# Designing a minibinder for a Holospora methyltransferase

The target is methylated-DNA--[protein]-cysteine S-methyltransferase from Holospora.

Target sequence: MNSVFDLNKIFLHSDKISDEGVYRQSLKASWIDTKLGPMIAISDETNLYLLEFADGKGLKRKIERLKRATKAVIIQKSTALIESVALELEFYFDRKIRQFMTPLHFLGSLFQNLVYEELMRIPYGQTRNYKAQASALGKSKAYRAVANANAANQFSIIVPCHRVINSNGALGGYSGGITRKQWLINHERCHV

Starting binder: MTKKEEIEQYLKVLNRNFKQFKKQWGKIKDIDTLIGIVEIQIKRAEKLKKLLKEYEEEERRKRR

This is the structural model for those sequences.
């Protein structure tokens, strides 16, 4: 059974400014159509805060964490930044870029953000296993914690957690599902 | 959002991406990616040009 969240409930009825008059930050959310299906992008004027598949596992939890961390209301509205992200994704899928320039706002713990920085060092078209990822961080025994951080990734595709697989070659988990993970790995390998 | 506000948002996107490109281009070894990034910037500029034409038309209609 797919766990597709009803994103309209998150946007439509949660755009109140404040119940008690406290000023809140406003984030904008919109869909981006991709070869792998629709993705939701959430941003302010300057940074992307979330990029994830619309039917991705854990999407609701990621959005709730985002709301708690930023104290923002999320309004369904496209912006120039989200349209810019859509252009970069289009060029990525068309094999015209191998690296993104989109500015990102990380909400993770110190440890999580170190994991994401290490992920972004994995070259396009290559993979690493979870143990190698943990070792690169100087935490060779903490590969389960690294895998959990990968699952909490705010930015599918752009922060390339799809490039990390099990040591036996099995794909492991992916928020967008194993089929998409395999597709992304193959996509990048064919374009190296 | 007014057309003017939309134009201002696109100007911010263009400006930030030029600044980011200047910061990153020496770190990106893949020339095809650098060219692709420039092509995206061209597409952003084309969108800004379209918005400016639409804004001019709106302003002309308000005067008539």
């Amino acid at each position: 059974m797919n766990s597709v969240f009803d994103l309209n409930k998150i946007f439509l009825h949660s755009d109140k400014i404040s119940d008690e008059g406290v000023y809140r930050q406003s984030l904008k959310a919109s869909w981006i159509d991709t070869k792998l299906g629709p993705m939701i992008a959430i941003s302010d004027e300057t940074n992307l805060y979330l990029l994830e598949f619309a039917d991705g596992k854990g999407l609701k939890r990621k959005i709730e964490r985002l709301k708690r961390a930023t104290k923002a209301v999320i309004i369904q509205k496209s912006t120039a930044l989200i349209e810019s992200v859509a252009l970069e994704l289009e060029f990525y899928f068309d094999r015209k870029i191998r690296q993104f320039m989109t500015p990102l706002h990380f909400l993770g713990s110190l440890f999580q953000n170190l994991v994401y920085e290490e992920l972004m060092r994995i070259p396009y078209g290559q993979t690493r296993n979870y143990k190698a990822q943990a070792s690169a961080l100087g935490k060779s025994k903490a590969y389960r914690a690294v895998a959990n951080a990968n699952a909490a990734n705010q930015f599918s595709i752009i922060v390339p957690c799809h490039r990390v697989i099990n040591s036996n070659g099995a794909l492991g988990g992916y928020s967008g599902g194993i089929t998409r993970k395999q597709w992304l790995i193959n996509h990048e390998r064919c374009h190296v | 959002m007014t057309k003017k506000e939309e134009i201002e948002q696109y100007l911010k996107v263009l400006n930030r991406n030029f600044k980011q490109f200047k910061k990153q281009w020496g770190k990106i070894k893949d020339i095809d990616t650098l060219i692709g990034i420039v092509e995206i910037q061209i597409k952003r500029a084309e969108k800004l040009k379209k918005l400016l034409k639409e804004y001019e038309e709106e302003e002309r209609r308000k005067r008539r």

All structures and binding effects here are computed estimates that only experiments could confirm.

## Around the target's Met101 and neighbouring helix

The first design is Q24Y+K47H. Binder Gln24 rests against target Met101, and binder Lys47 forms a salt bridge with target Glu83. Predicted affinity falls far below that of the starting binder, and the design has no reliable pose. A mostly neutral histidine would replace the salt bridge poorly, but either substitution could be responsible.

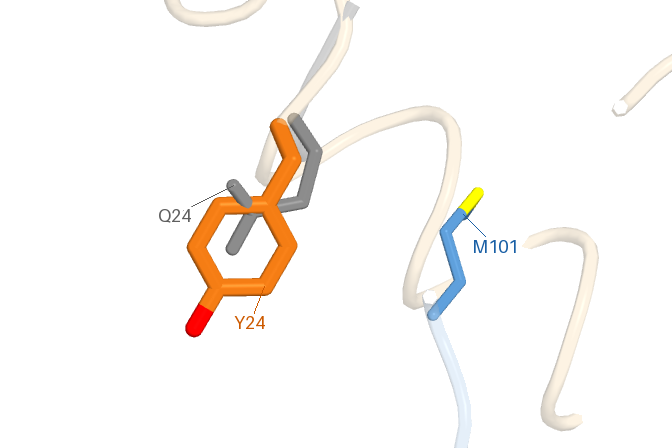
Q24Y beside target Met101, with the old side chain in gray, the new one in orange and target residues in blue. In every panel, a dashed line is a polar contact in that particular model; the text counts only contacts that most of the models share.

F21H changes a binder phenylalanine in the first helix that only grazes target Met101. This variant shows greatly reduced binding in the prediction, again without a dependable pose. So light a contact hardly explains the loss; perhaps the nonpolar ring supports the binder's own fold.

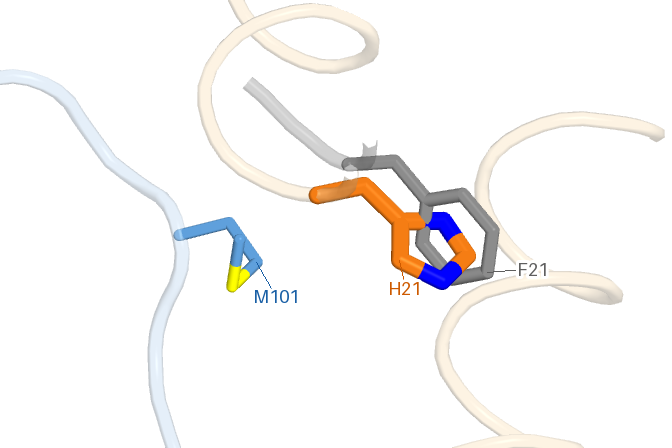
F21H beside target Met101.

F21Y+I40T changes the same phenylalanine along with binder Ile40, which lies in the second helix against target Leu87, Glu88, Phe91 and Ile97. The computed verdict is a severely impaired binder whose placement is uncertain. A small, polar threonine plausibly suits this largely hydrophobic patch poorly, though the tyrosine may also contribute.

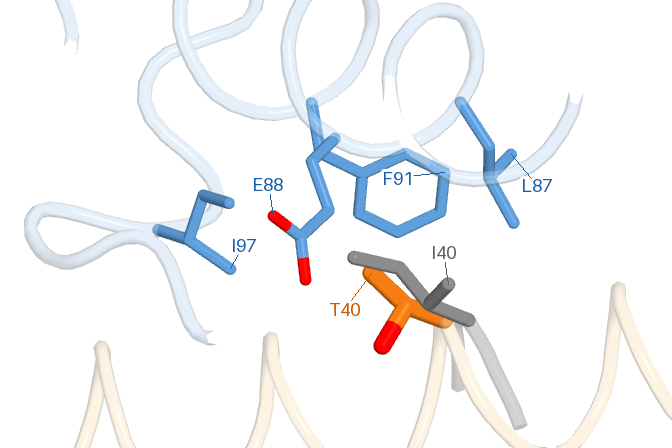
I40T with target Leu87, Glu88, Phe91 and Ile97.

I40L alters that patch contact alone, keeping the side chain's size and hydrophobicity. The result is a large predicted loss. Leucine reaches the same target residues, but binder Asp30 leaves its packing against target Arg98, and binder Thr33 loses both target Ile97 and its hydrogen bond to the Arg98 backbone. Leucine branches farther from the backbone than isoleucine, which may shift how the helix sits.

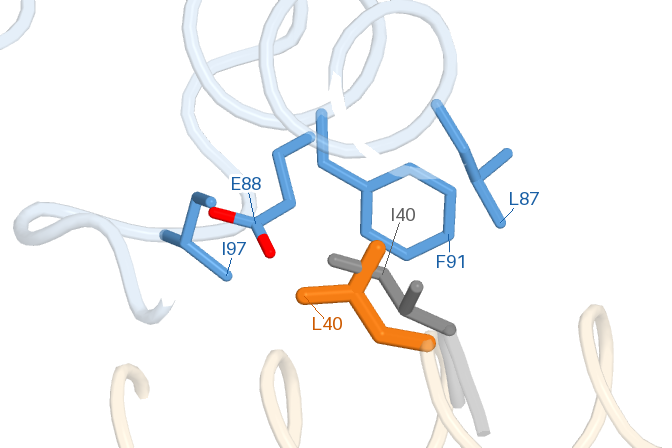
I40L with target Leu87, Glu88, Phe91 and Ile97.

F21Y+I28V pairs the substitution near target Met101 with shortening binder Ile28, a loop residue touching target Gln99. The variant is predicted to bind far worse, and no trustworthy pose emerges. Every design that replaces Phe21 has fared badly, though tyrosine's separate effect there is unknown.

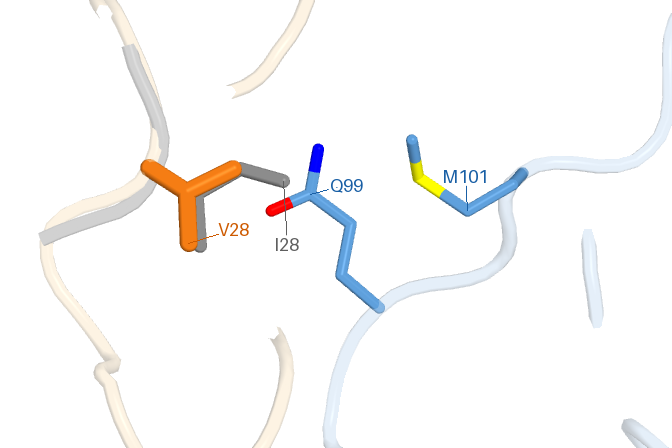
I28V with target Gln99 and Met101.

## The binder's first helix and connecting loop

Y10F removes the hydroxyl from binder Tyr10, which packs against target Ala80 and hydrogen-bonds to Glu83. Following this substitution, predicted binding is reduced, so the starting binder remains the best design so far. The ring still meets Ala80, which points to the missing hydrogen bond as the likely cost.

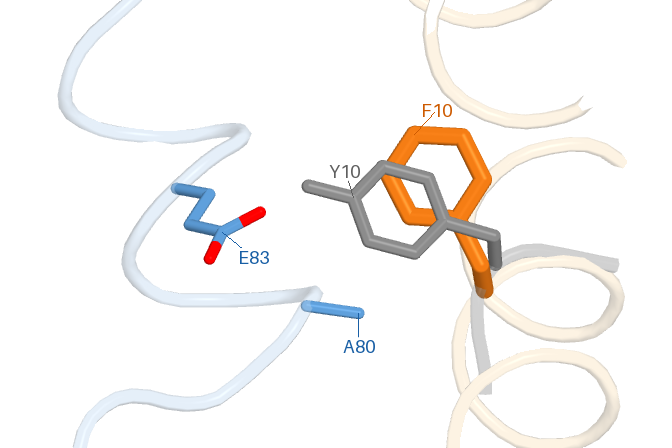
Y10F with target Ala80 and Glu83.

In R16K+D30N, binder Arg16 starts out against target Pro103, while binder Asp30 packs against target Arg98 and forms a salt bridge with it. Predicted affinity increases, making this the best design so far, and both substitutions carry forward. Lys16 keeps Pro103, adds target Thr46 and hydrogen-bonds to target Asn47. Asn30 keeps the packing without the salt bridge. Binder Gln9 and Val13 also gain contact with target Glu45 and Leu81, respectively. The first helix may sit more snugly, but neither substitution can take sole credit.

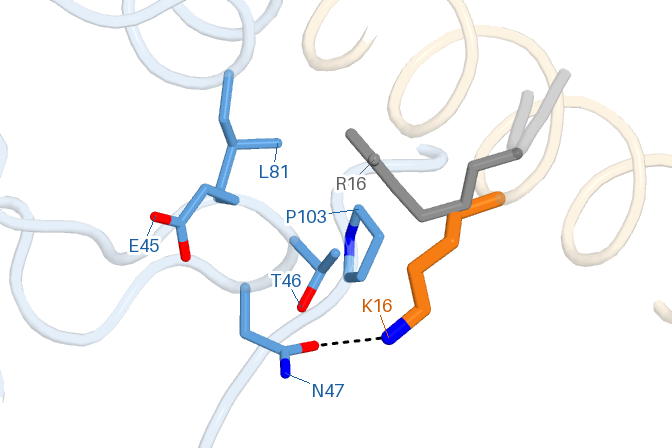
R16K with target Glu45, Thr46, Asn47, Leu81 and Pro103.

I28Y puts an aromatic ring in place of the binder's loop isoleucine beside target Gln99. The variant shows much weaker modelled binding than the best design so far. Tyrosine still touches Gln99, so the contacts leave the loss unexplained.

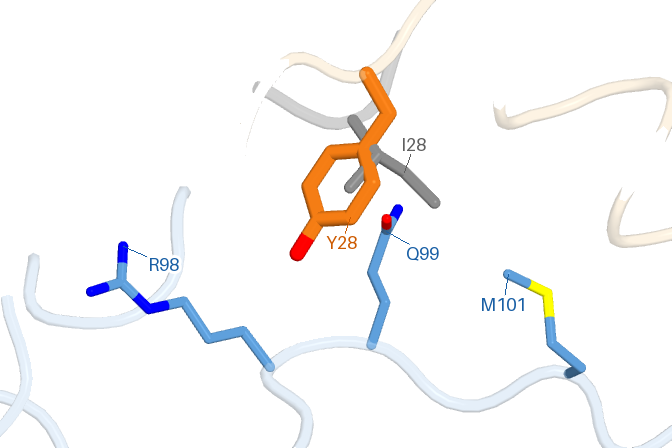
I28Y with target Arg98, Gln99 and Met101.

## The target loops around Met101 and Thr46

I37H replaces an isoleucine in the binder's second helix that touches only target Met101. The predicted verdict is an improved binder, which becomes the best design so far. His37 packs against target Glu88, Ile97, Phe100 and Met101 and hydrogen-bonds to the Gln99 backbone. A flat ring with polar nitrogens seems well suited to a site mixing hydrophobic side chains with exposed backbone. That apparently outweighs the packing lost between binder Gln9, Lys16 and Gln20 and target Glu45, Thr46 and Met101, respectively.

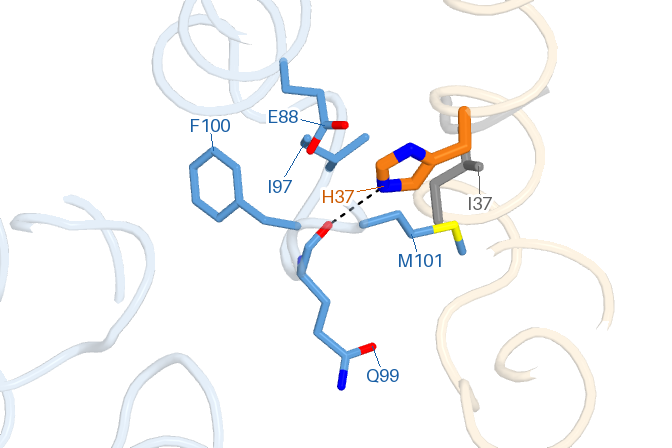
I37H with target Glu88, Ile97, Gln99, Phe100 and Met101.

K16R+Q20E changes binder Lys16, which touches target Pro103 and hydrogen-bonds to Asn47, and binder Gln20, which hydrogen-bonds to the target's Met101 backbone. The predicted effect is neutral, and neither substitution is kept. Arg16 instead packs against target Thr46 and bonds to its backbone, Glu20 simply rests on Met101, and binder Gln9 regains target Glu45. The gains and losses may roughly cancel.

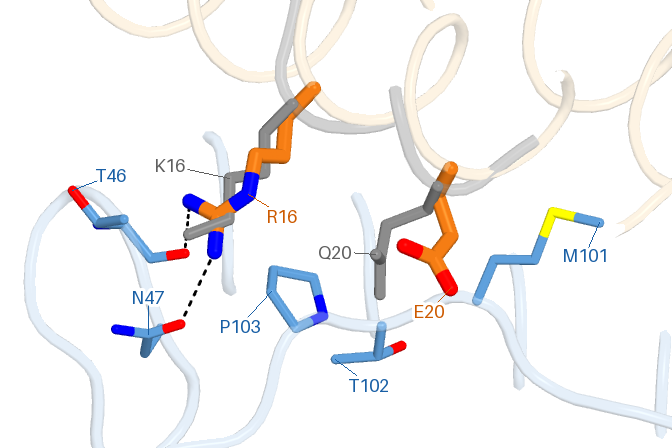
K16R+Q20E with target Thr46, Asn47, Met101, Thr102 and Pro103.

Q9F+K12E acts earlier in the first helix. Binder Gln9 touches target Thr79 and Ala80 and hydrogen-bonds to the Ala80 backbone, while binder Lys12 touches target Thr46 and forms a salt bridge with Glu45. The variant is expected to bind far worse. Phe9 meets only Glu45, and Glu12 makes no lasting contact. Losing the backbone bond and placing a negative charge near Glu45 could both hurt, but their effects cannot be separated.

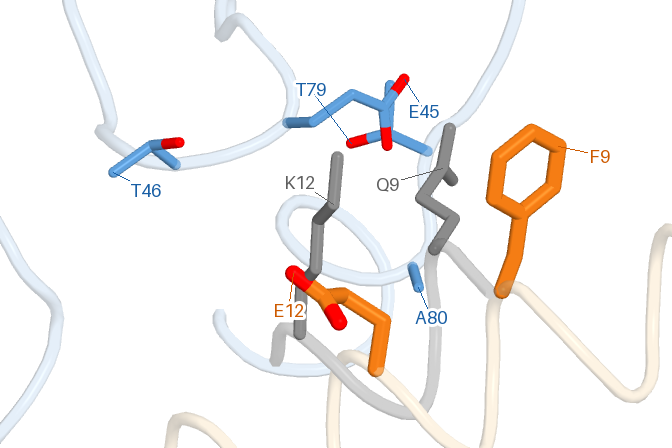
Q9F+K12E with target Glu45, Thr46, Thr79 and Ala80.

Q24R lengthens the binder glutamine lying against target Met101 and gives it a positive charge. Following this substitution, predicted binding is essentially unaltered, and Gln24 stays. Arginine keeps the packing and adds a hydrogen bond to the target's Phe100 backbone. The cost of ordering a long, flexible side chain may offset that bond.

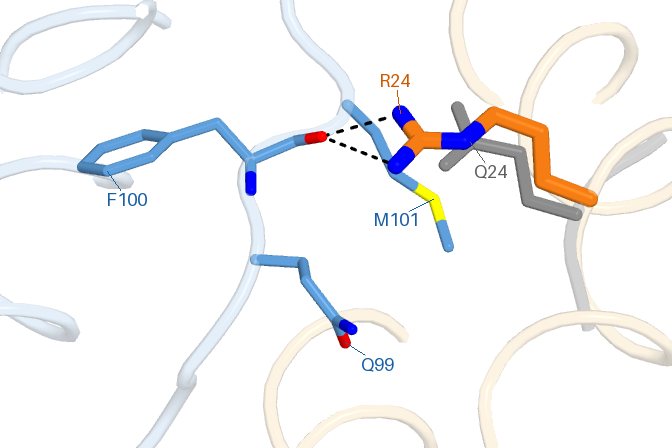
Q24R with target Gln99, Phe100 and Met101.

## Between the target's helix and Pro103

N17Y enlarges binder Asn17, which only brushes target Ser84, Glu88, Met101 and Pro103. Predicted affinity rises, and this becomes the best design so far. Tyr17 packs against all of these, plus target Leu81 and Thr102, and hydrogen-bonds to Glu88. The ring probably fills space that asparagine left open, with its hydroxyl finding a polar partner. Elsewhere, binder Lys16 regains target Thr46 but loses its bond to Asn47, binder Met1 leaves target Lys77, and binder Arg44 loses its salt bridge to target Glu88.

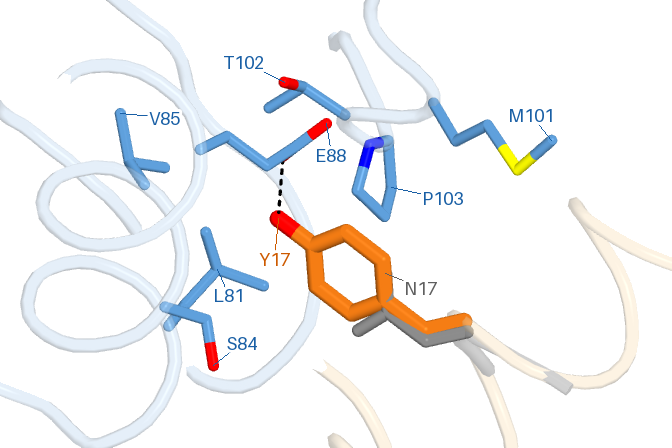
N17Y with target Leu81, Ser84, Val85, Glu88, Met101, Thr102 and Pro103.

## The edges near target Arg98 and Glu45

N30E restores a negative charge to the binder loop, where Asn30 lies against target Arg98. The variant shows about the same computed binding and is not kept. Glu30 retains the packing and hydrogen-bonds to target Gln99, while binder Asp32 forms a salt bridge with Arg98 and binder Lys12 touches target Thr46. These additions may be too exposed to water to count for much.

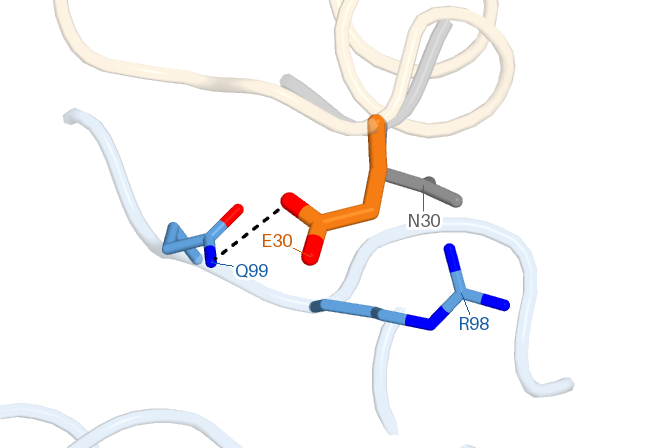
N30E with target Arg98 and Gln99.

K16A trims away most of the binder lysine that touches target Thr46 and Pro103. The prediction is an equivalent binder, and Lys16 stays. Alanine hardly reaches either residue, and binder Gln20 loses its bond to the target's Met101 backbone, while binder Lys12 gains packing against target Glu45 and Thr46. A long side chain at position 16 appears dispensable here, perhaps because its neighbour compensates.

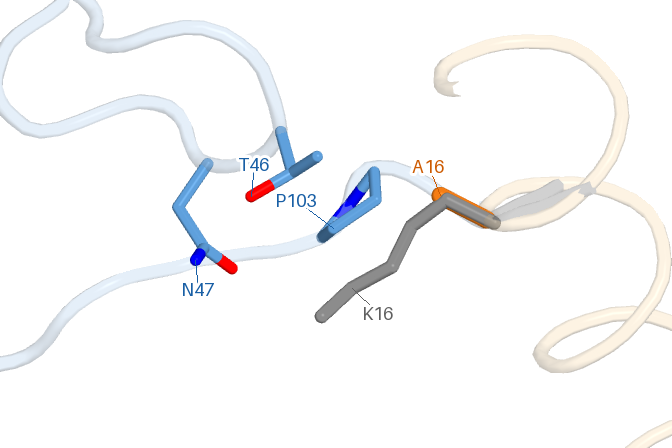
K16A with target Thr46, Asn47 and Pro103.

K12V removes the binder charge that pairs with target Glu45. The computed result is neutral, so Lys12 is retained. Valine only skims target Glu45 and Thr46, and binder Met1 returns to target Lys77. The salt bridge seems to contribute little, suggesting that the earlier Q9F+K12E loss came from position 9, from charge repulsion, or from both.

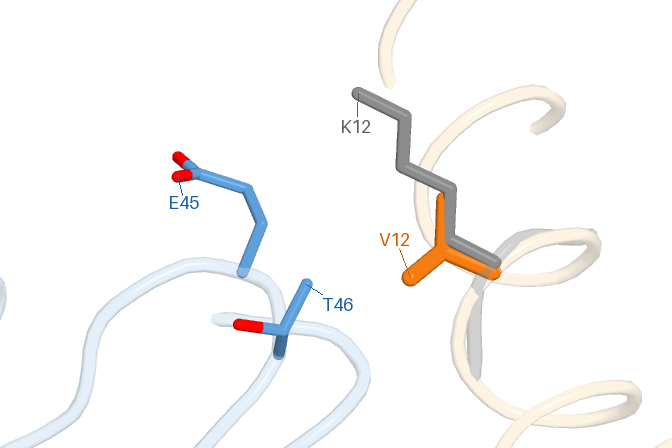
K12V with target Glu45 and Thr46.

## What this target wants from a binder

The best design overall carries R16K+N17Y+D30N+I37H. It is predicted to bind far better than the starting binder, with a confidently modelled interface.

Final binder: MTKKEEIEQYLKVLNKYFKQFKKQWGKIKNIDTLIGHVEIQIKRAEKLKKLLKEYEEEERRKRR

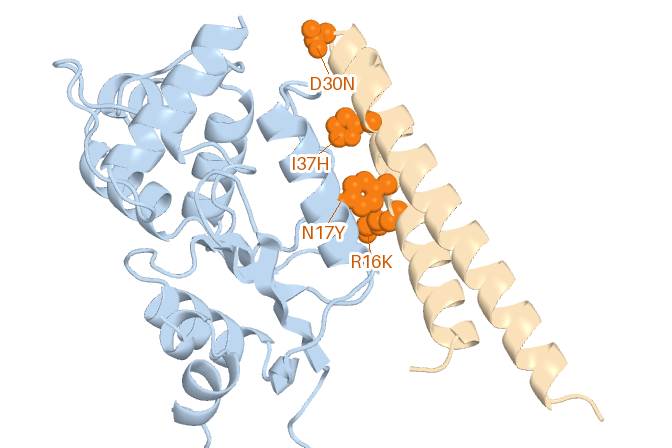
The final complex, with the target in pale blue, the binder in pale orange and side chains that differ from the start as orange spheres.

The predictions favor rings that combine packing with a hydrogen bond. Binder Tyr17 spans the space between the target's helix and its Met101–Pro103 stretch and bonds to Glu88. Binder His37 reaches the target's Ile97–Met101 loop and its backbone, and binder Tyr10 offers a hydroxyl to target Glu83.

They also favor keeping the binder's hydrophobic shapes: Ile40 against target Leu87 and Phe91, Phe21 beside Met101, and Ile28 beside Gln99. Binder Gln9 and Lys47 are prudent to keep for their polar contacts with target Ala80 and Glu83, although neither was changed alone.

Binder positions 12, 16, 24 and 30 tolerate some variation, and extra polar contacts at 24 and 30 bring no clear predicted gain. The predictions argue against leucine at 40, histidine at 21, tyrosine at 28 and phenylalanine at 10, and, less certainly, against an acidic residue facing target Glu45.